Q: The target is flavin reductase from Actinomycetes, possibly only one domain of it: MHELDSRQVNEADFRAVMGSVCGPVAVVTAMEGDAARGTTVSAFCSLSLRPPLVMVALDLSSRLLAHIRRSQRCGVNILGSHQVDLARAFATKADEKFAGVAWRSAQGVPRLDGAAGWLACDLDALVPCGDHAIVVGAVTDAHSADAEPLAYVRQSFGVLAPPA
The starting binder is a 92-residue minibinder: MKKITLYVEAKGKKGVLTLDAENGVAKLEWDGKVYEAKGDIVLEEQLLADHDLKSEDEEVFVVAYRYDGKYHVKKDDEEMEVTEAEVEEDEQ

Predicted structure:
Amino acid sequence: MHELDSRQVNEADFRAVMGSVCGPVAVVTAMEGDAARGTTVSAFCSLSLRPPLVMVALDLSSRLLAHIRRSQRCGVNILGSHQVDLARAFATKADEKFAGVAWRSAQGVPRLDGAAGWLACDLDALVPCGDHAIVVGAVTDAHSADAEPLAYVRQSFGVLAPPA
Amino acid sequence: MKKITLYVEAKGKKGVLTLDAENGVAKLEWDGKVYEAKGDIVLEEQLLADHDLKSEDEEVFVVAYRYDGKYHVKKDDEEMEVTEAEVEEDEQ
């Protein structure tokens, strides 16, 4: 209960600040045998160009993380502005998120149709940090489409307005 | 490390999580049931377990990790308090 307690951050204040971060909306995917798995994330960014690396933060209690660790591969589907319903569906803990979803296997991982961007990755590193892990993906395939990317800020979905 | 035993508590109940890399067994004794998985158990320094453990026709997902000098255990996303840890190291 010493001076170290004076540095505790109020959880509500932390969540409020994080609400101000403008983030992408991505669905990270993996295969468990023949079963497709996926989870919506906003903690995604590029990491390196040479070699091409990306990173995503996943909850340590996530079954998707366990599947990625075992399969050593994942997909990253950058959602388009028309895909808000997919973003919401993959943010739930439902068992059958892929029912009625248009997807295909690409390099052994699920690729969602219509996404604004696609990356297939080998697992390069998995670093536990607090209650999450940083998953570093070494990109093995990439595709970009003309769809407007979906954005997320202050618990709301939106799009980036073009500059004037 | 070849085996770690984590003593856990939640909601006034006690349990024991055993992670045995030598014999390839992950086991949770909780609320009168034994949940178990057999196979390759790799005990890393930080991520100790992320296993589906089974008891008859019931399954639980157990995560165990070490952060900032403390052990943490979750069972189906519910945090459990770790009250004691016993570690067996490989000797050489």
Where does the binder sit?

A: On a patch of the target rich in positive charge. Arg63, Ala66, His67, Arg69 and Arg70 lie in helices, Leu60, Ser61, Ser62, Lys93, Gly130 and Asp131 in loops, and Glu32, Pro128 and Cys129 in strands. The binder brings acids (Glu44, Asp50, Asp52, Asp77) to the basic residues, and Phe61, Val63, Tyr65 and Tyr67 from its strand 6. All of this, the binding verdicts included, comes from predicted structures; none of it has been measured.

Q: Start with Q46M. The binder's Gln46 is in a loop, packed against the target's Pro128. Is the change expected to be affinity-enhancing or affinity-reducing?

A: Expected to be reducing, so the starting design remains the incumbent. With Met46 the model no longer settles on a trustworthy pose, so no new contacts can be read. Met is similar in size but lacks Gln's polar amide, which may be what is missed.

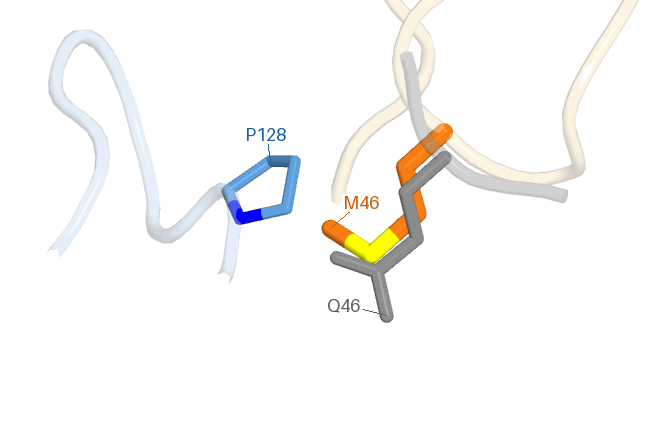
Q46M beside the target's Pro128, with the old side chain gray, the new one orange and the target blue. Dashes in these pictures mark polar contacts in a single prediction; some don't hold up in repeat predictions, and the text doesn't count them.

Q: What happens to binding if we go with E44W + D52W? Loop residue Glu44 forms a salt bridge with the target's Arg69, and Asp52, on strand 5, forms one with Arg63.

A: It gets weaker, by prediction, and the incumbent stays. The complex again has no reliable pose. Both changes put a bulky, uncharged ring where an acid faced an arginine, a likely problem, though the two effects can't be separated.

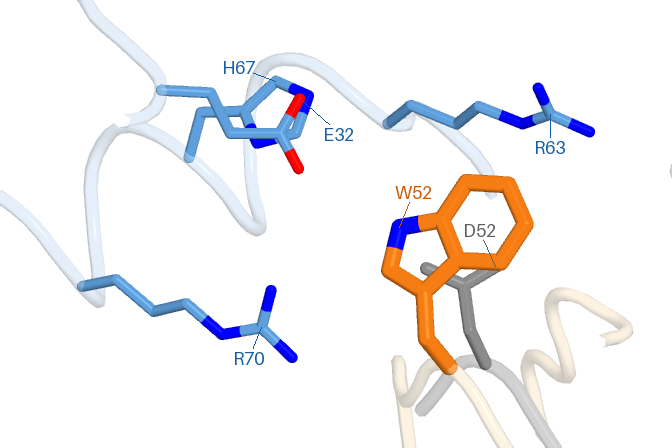
D52W, with the target's Glu32, Arg63, His67 and Arg70.

Q: Classify the effect of W30Y + Y67L on interface affinity: enhancing, neutral or detrimental? Trp30, on strand 3, has no steady contact with the target; Tyr67, on strand 6, packs on Gly130.

A: Enhancing, according to the prediction, and the pair joins the incumbent. Leu67 still packs on Gly130, while the binder's Asp77 loses a hydrogen bond to Ser61. Leu may simply be a better-sized greasy contact for a small glycine, but W30Y came along, so the credit is unassigned.

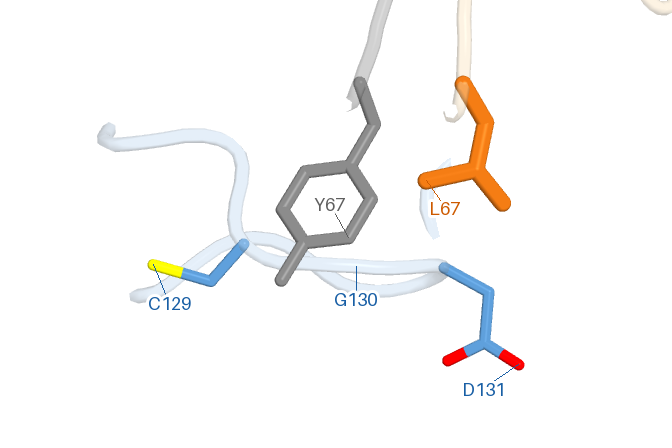
Y67L, with the target's Cys129, Gly130 and Asp131.

Q: F61Y + D76T: good idea or bad idea for binding? Phe61, on strand 6, packs on the target's Ser62, Arg63 and Ala66. Asp76, in a loop, only grazes Arg63.

A: Bad idea; predicted binding drops sharply, and the incumbent holds. No dependable pose remains. Tyr adds a polar hydroxyl to the ring and Thr removes a negative charge near an arginine; either could contribute.

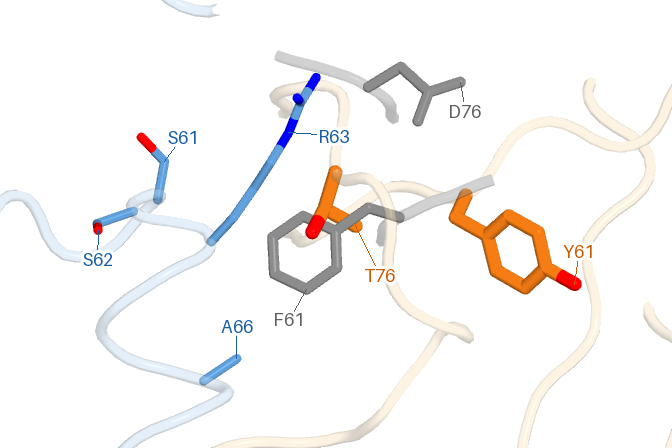
F61Y + D76T, with the target's Ser61, Ser62, Arg63 and Ala66.

Q: Is L47I + F61A expected to enhance or reduce affinity? Leu47, in a loop, packs on Arg69, and Phe61 is still on Ser62, Arg63 and Ala66.

A: To reduce it, and by a large margin, so neither change is kept. The modelled pose is lost. Ala is far smaller than Phe and probably leaves much of that surface uncovered, though L47I may add to the damage.

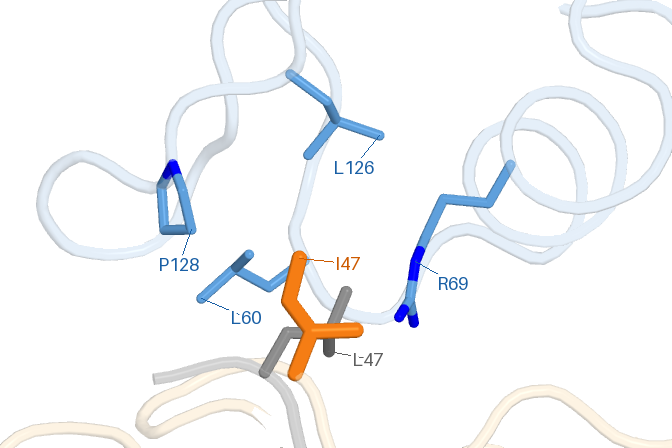
L47I, with the target's Leu60, Arg69, Leu126 and Pro128.

Q: What happens to binding with F61L alone, which trades the ring on Ser62, Arg63 and Ala66 for a smaller greasy side chain?

A: It is predicted to get much weaker, and the incumbent stands. The pose is no longer trustworthy. With no second change to share the blame, this points to Phe61 itself: greasiness alone seems insufficient, and the aromatic ring's size and shape probably matter.

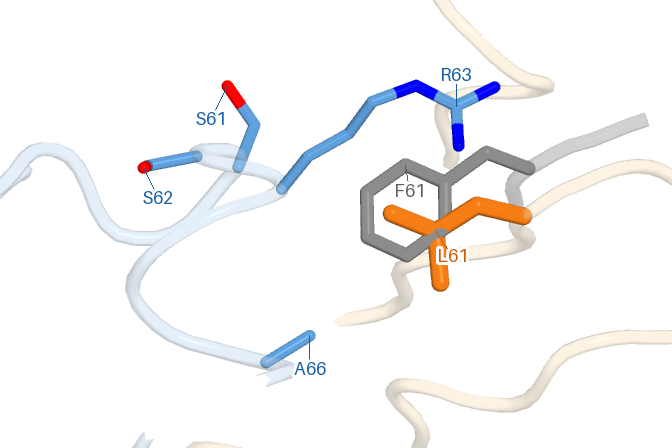
F61L, with the target's Ser61, Ser62, Arg63 and Ala66.

Q: Classify D50E + D77N. Asp50, on strand 5, packs on Ala66 and forms a salt bridge with Arg69, while its backbone hydrogen-bonds to Arg70. Loop residue Asp77 forms a salt bridge with Lys93.

A: Detrimental, by prediction, and the pair is dropped. No firm pose survives. Glu keeps the charge but is longer, which may not fit here, and Asn gives up the charge facing Lys93; the step doesn't say which matters more.

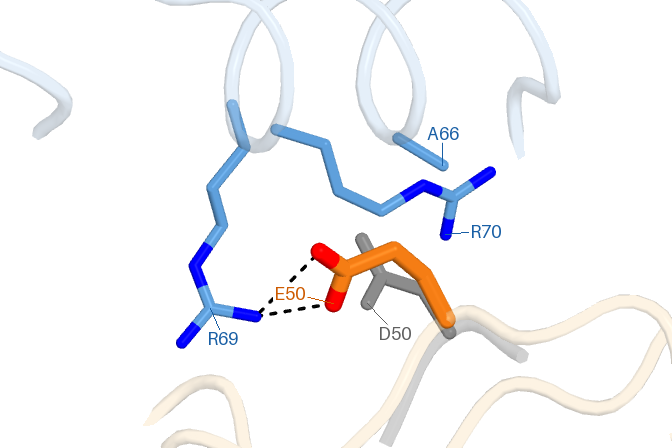
D50E, with the target's Ala66, Arg69 and Arg70.

Q: Good idea or bad idea: F61Y + K74M? Phe61 has the contacts already described, and Lys74, on strand 7, packs on Ser61.

A: Bad idea; a large drop in binding is predicted, and the incumbent is unchanged. The model can't place the complex reliably. Tyr's added hydroxyl may be unwelcome where Phe packs, but Lys74 also loses its charge, so the cause stays open.

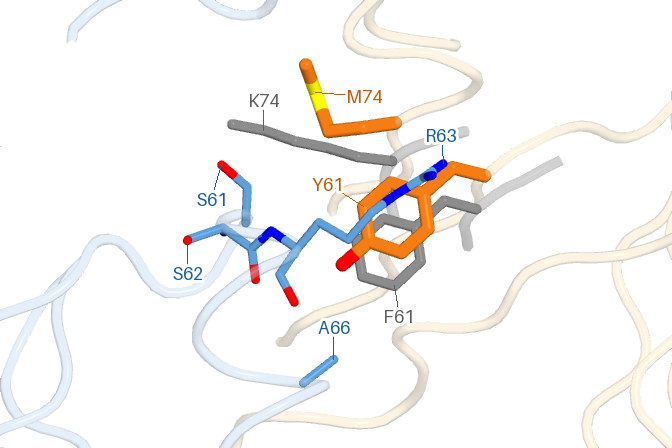
F61Y + K74M, with the target's Ser61, Ser62, Arg63 and Ala66.

Q: Is H51Y expected to be enhancing or reducing? His51, on strand 5, just brushes the target's Arg70.

A: Expected to be enhancing, and Tyr51 enters the incumbent. The listed contact hardly changes: Tyr51 also only brushes Arg70. A larger aromatic side chain could offer that arginine more surface, but the contacts alone don't explain the gain.

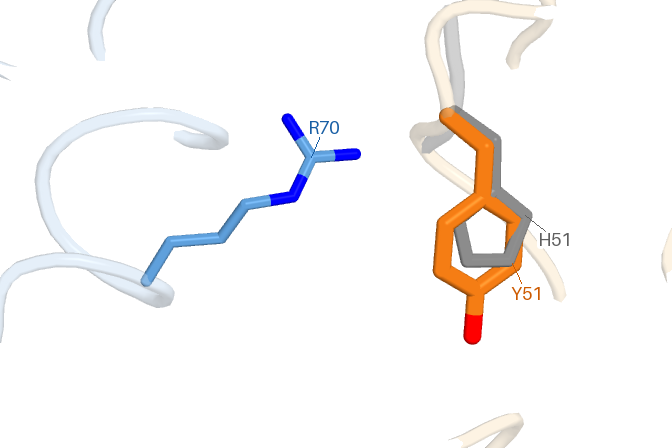
H51Y beside the target's Arg70.

Q: What happens to binding if we go with V42N + E44N + A49S? Glu44 holds its salt bridge with Arg69; Val42, in the same loop, and Ala49, on strand 5, have no steady target contact.

A: It improves, by prediction, and all three changes are carried forward. None of the new side chains holds a steady contact, and the Glu44 salt bridge is gone. However, the side chain of the unchanged Gln46 now hydrogen-bonds to the backbone of Gly130. That may help offset the lost charge pair, but no single change can claim the gain.

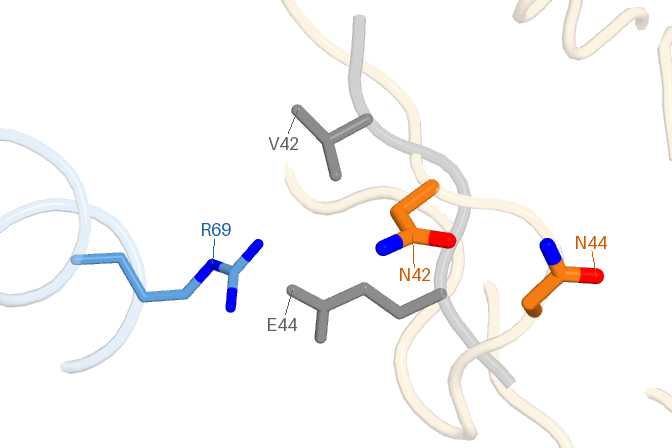
V42N + E44N, with the target's Arg69.

Q: Classify I4L + K11D: enhancing, neutral or detrimental? Ile4, on strand 1, and Lys11, in a loop, have no steady contact with the target.

A: Enhancing, the prediction says, and both enter the incumbent. Neither Leu4 nor Asp11 gains a steady contact, so the interface offers no explanation.

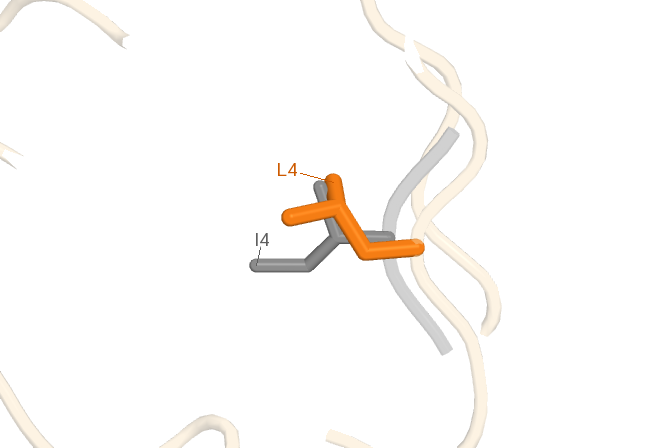
I4L, with no target residue close enough to be drawn.

Q: D52Q + F61D: good or bad for binding? Asp52 forms a salt bridge with Arg63 but also lies near the target's Glu32, a like charge. Phe61 still packs on Ser62, Arg63 and Ala66.

A: Bad; predicted binding falls steeply, and the incumbent remains. The pose is lost. Gln would ease the repulsion from Glu32 but can't form the salt bridge, and Asp replaces a large ring with a small charged group, probably a poor substitute for packing.

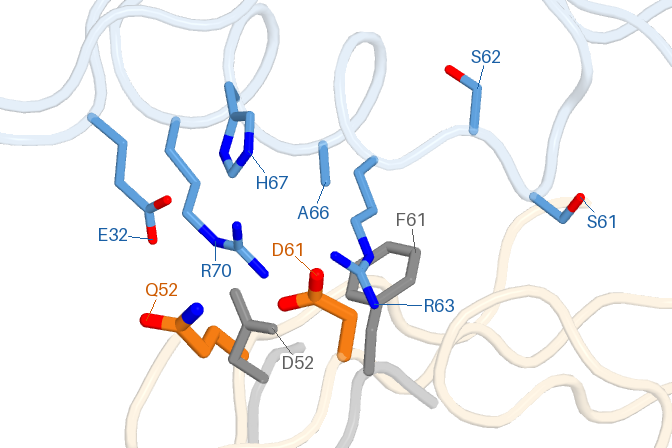
D52Q + F61D, with the target's Glu32, Ser61, Ser62, Arg63, Ala66, His67 and Arg70.

Q: Is L47A + L67M + D68E expected to enhance or reduce affinity? Leu47 lightly touches Leu60 and Arg69, Leu67 packs on Gly130 and Asp131, and loop residue Asp68 touches nothing steadily.

A: To reduce it, strongly, so the incumbent stays. No reliable pose is left. Ala47 gives up greasy bulk and Met67 is a more flexible fit than Leu; either might hurt, and the step can't tell them apart.

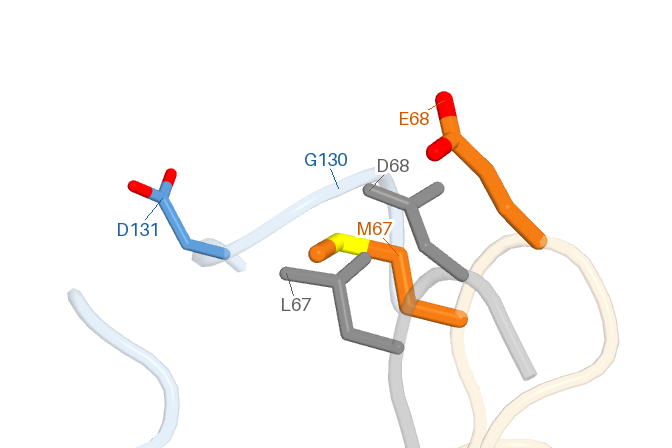
L67M + D68E, with the target's Gly130 and Asp131.

Q: What happens with D50L + L67A? Asp50 now forms salt bridges with both Arg69 and Arg70, besides packing on Ala66 and its backbone hydrogen bond to Arg70. Leu67 covers Gly130 and Asp131.

A: Binding gets much weaker, by prediction, and neither change is adopted. The pose is again unreliable. Leu can't pair with two arginines, and Ala67 offers less to pack with; both losses plausibly count.

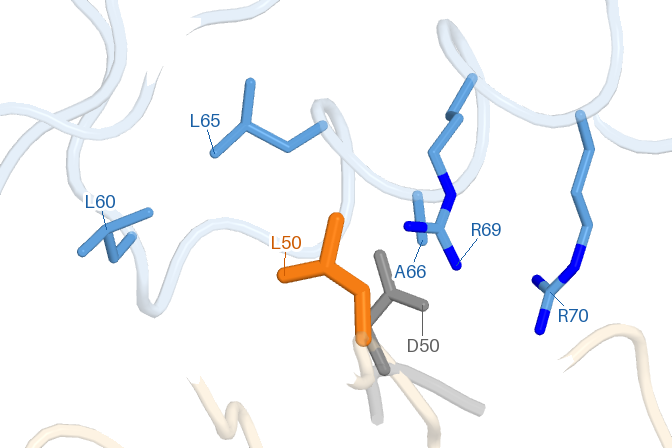
D50L, with the target's Leu60, Leu65, Ala66, Arg69 and Arg70.

Q: Classify F61Y + G69I. Phe61's contacts are as before, and Gly69, in a loop, has no steady target contact.

A: Detrimental, with a large predicted loss, so the incumbent is kept. Yet Tyr61 keeps all of Phe's packing and its side chain gains a hydrogen bond to the backbone of Ser62. Ile69 still touches nothing steadily, the pose shifts, and Leu67 loses Asp131. The local contacts don't account for so large a drop.

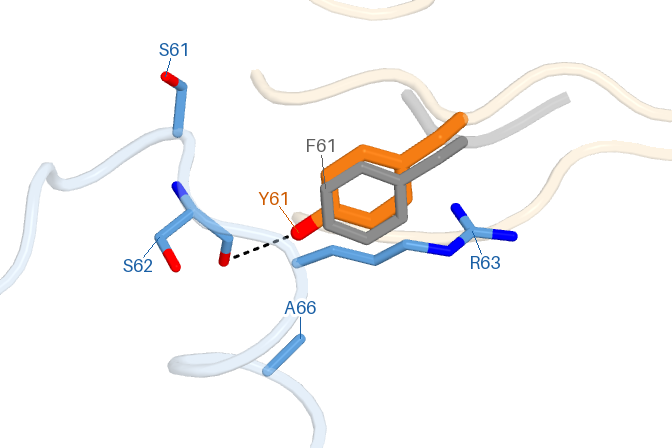
F61Y, with the target's Ser61, Ser62, Arg63 and Ala66.

Q: D76L + D77E: good idea or bad idea? Asp76 now forms a salt bridge with Arg63, and Asp77 only skims Lys93.

A: Bad idea; binding is predicted to drop. The incumbent survives. Leu76 merely grazes Arg63, Glu77 makes light touches on Ser61, Ser62, Arg63 and Lys93, and Leu67 loses Asp131. Losing the charge pair with Arg63 is a likely cost that scattered light touches don't repay.

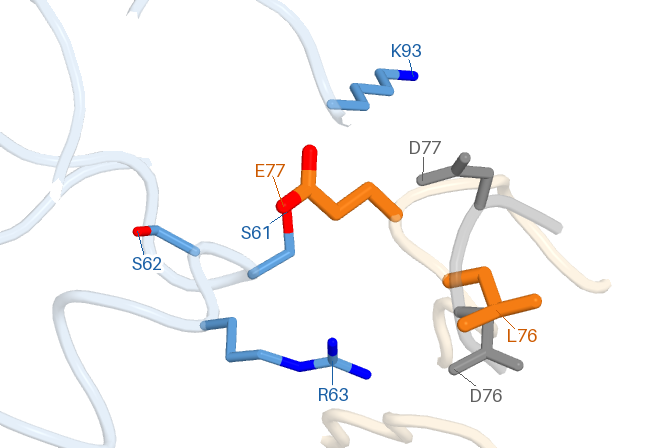
D76L + D77E, with the target's Ser61, Ser62, Arg63 and Lys93.

Q: Is Y51S + L67Y + G69D expected to be enhancing or reducing? Tyr51 now packs on Arg70, Leu67 on Gly130 and Asp131, and Gly69 on nothing steadily.

A: Expected to be strongly reducing, and the incumbent doesn't move. No trustworthy pose emerges. Ser51 is too small to replace an aromatic ring against Arg70, which may be part of it, but three changes are mixed here.

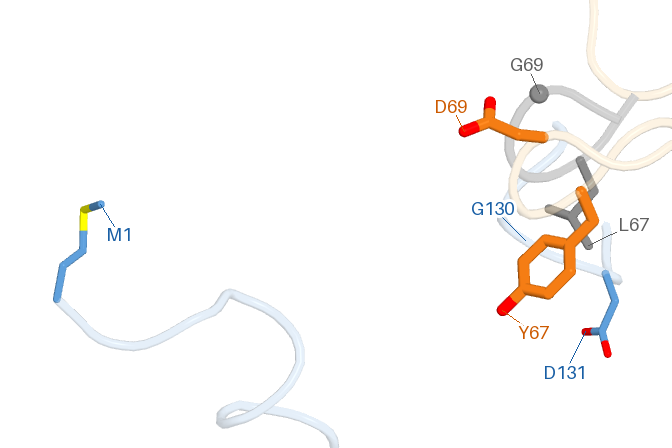
L67Y + G69D, with the target's Met1, Gly130 and Asp131.

Q: What happens to binding with Q46L + Y65F? Gln46 packs on Pro128 and its side chain hydrogen-bonds to the backbone of Gly130. Tyr65, on strand 6, packs on Leu60.

A: It is predicted to get much weaker, and the incumbent stays. Leu46 still packs on Pro128 and Phe65 on Leu60, but the hydrogen bond to Gly130 is gone. Losing that polar contact is a plausible reason, with Y65F's share unknown.

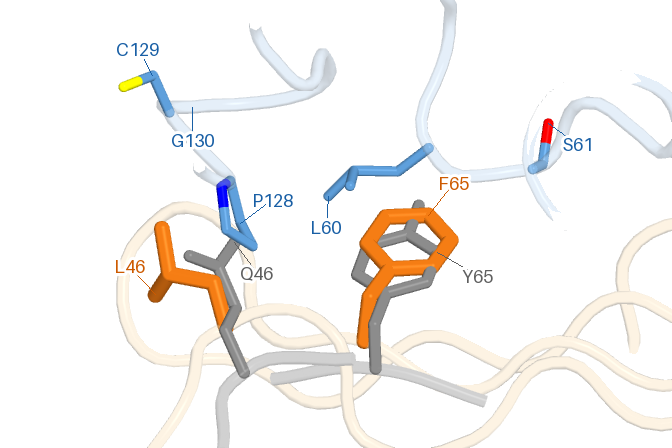
Q46L + Y65F, with the target's Leu60, Ser61, Pro128, Cys129 and Gly130.

Q: So which design is the overall best, and how does it differ from the start?

A: The incumbent as it now stands, which carries I4L + K11D + W30Y + V42N + E44N + A49S + H51Y + Y67L and is predicted to bind far better than the start: MKKLTLYVEADGKKGVLTLDAENGVAKLEYDGKVYEAKGDINLNEQLLSDYDLKSEDEEVFVVAYRLDGKYHVKKDDEEMEVTEAEVEEDEQ

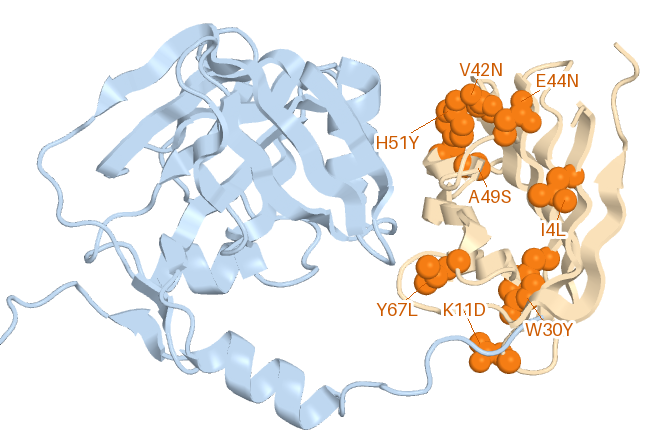
The whole final complex, with the target pale blue, the binder pale orange and the side chains that differ from the start as orange spheres.

Q: What does this target want from a binder?

A: The predictions favor a large aromatic at 61, against Ser62, Arg63 and Ala66, and specifically Phe. Leu alone costs a lot there, and Tyr, Ala and Asp all fare badly, though always alongside other changes. They favor acids facing the arginines: Asp50 for Arg69 and Arg70, Asp52 for Arg63, and Asp76 for Arg63. Even the longer Glu at 50 coincides with a loss. Not every charge pair is essential, since E44N sits in a winning combination.

At 46, keep Gln, which can pack on Pro128 and hydrogen-bond to Gly130; Met alone is predicted to weaken binding, and Leu does no better in company. Leu at 67 suits Gly130 and Asp131 best among the options tried, and Tyr at 51 suits Arg70, with H51Y favored on its own. Avoid shrinking the packing residues or swapping the acids at 50, 52 and 76 for neutral side chains. Where changes came bundled, treat the lesson as a lead, not a rule.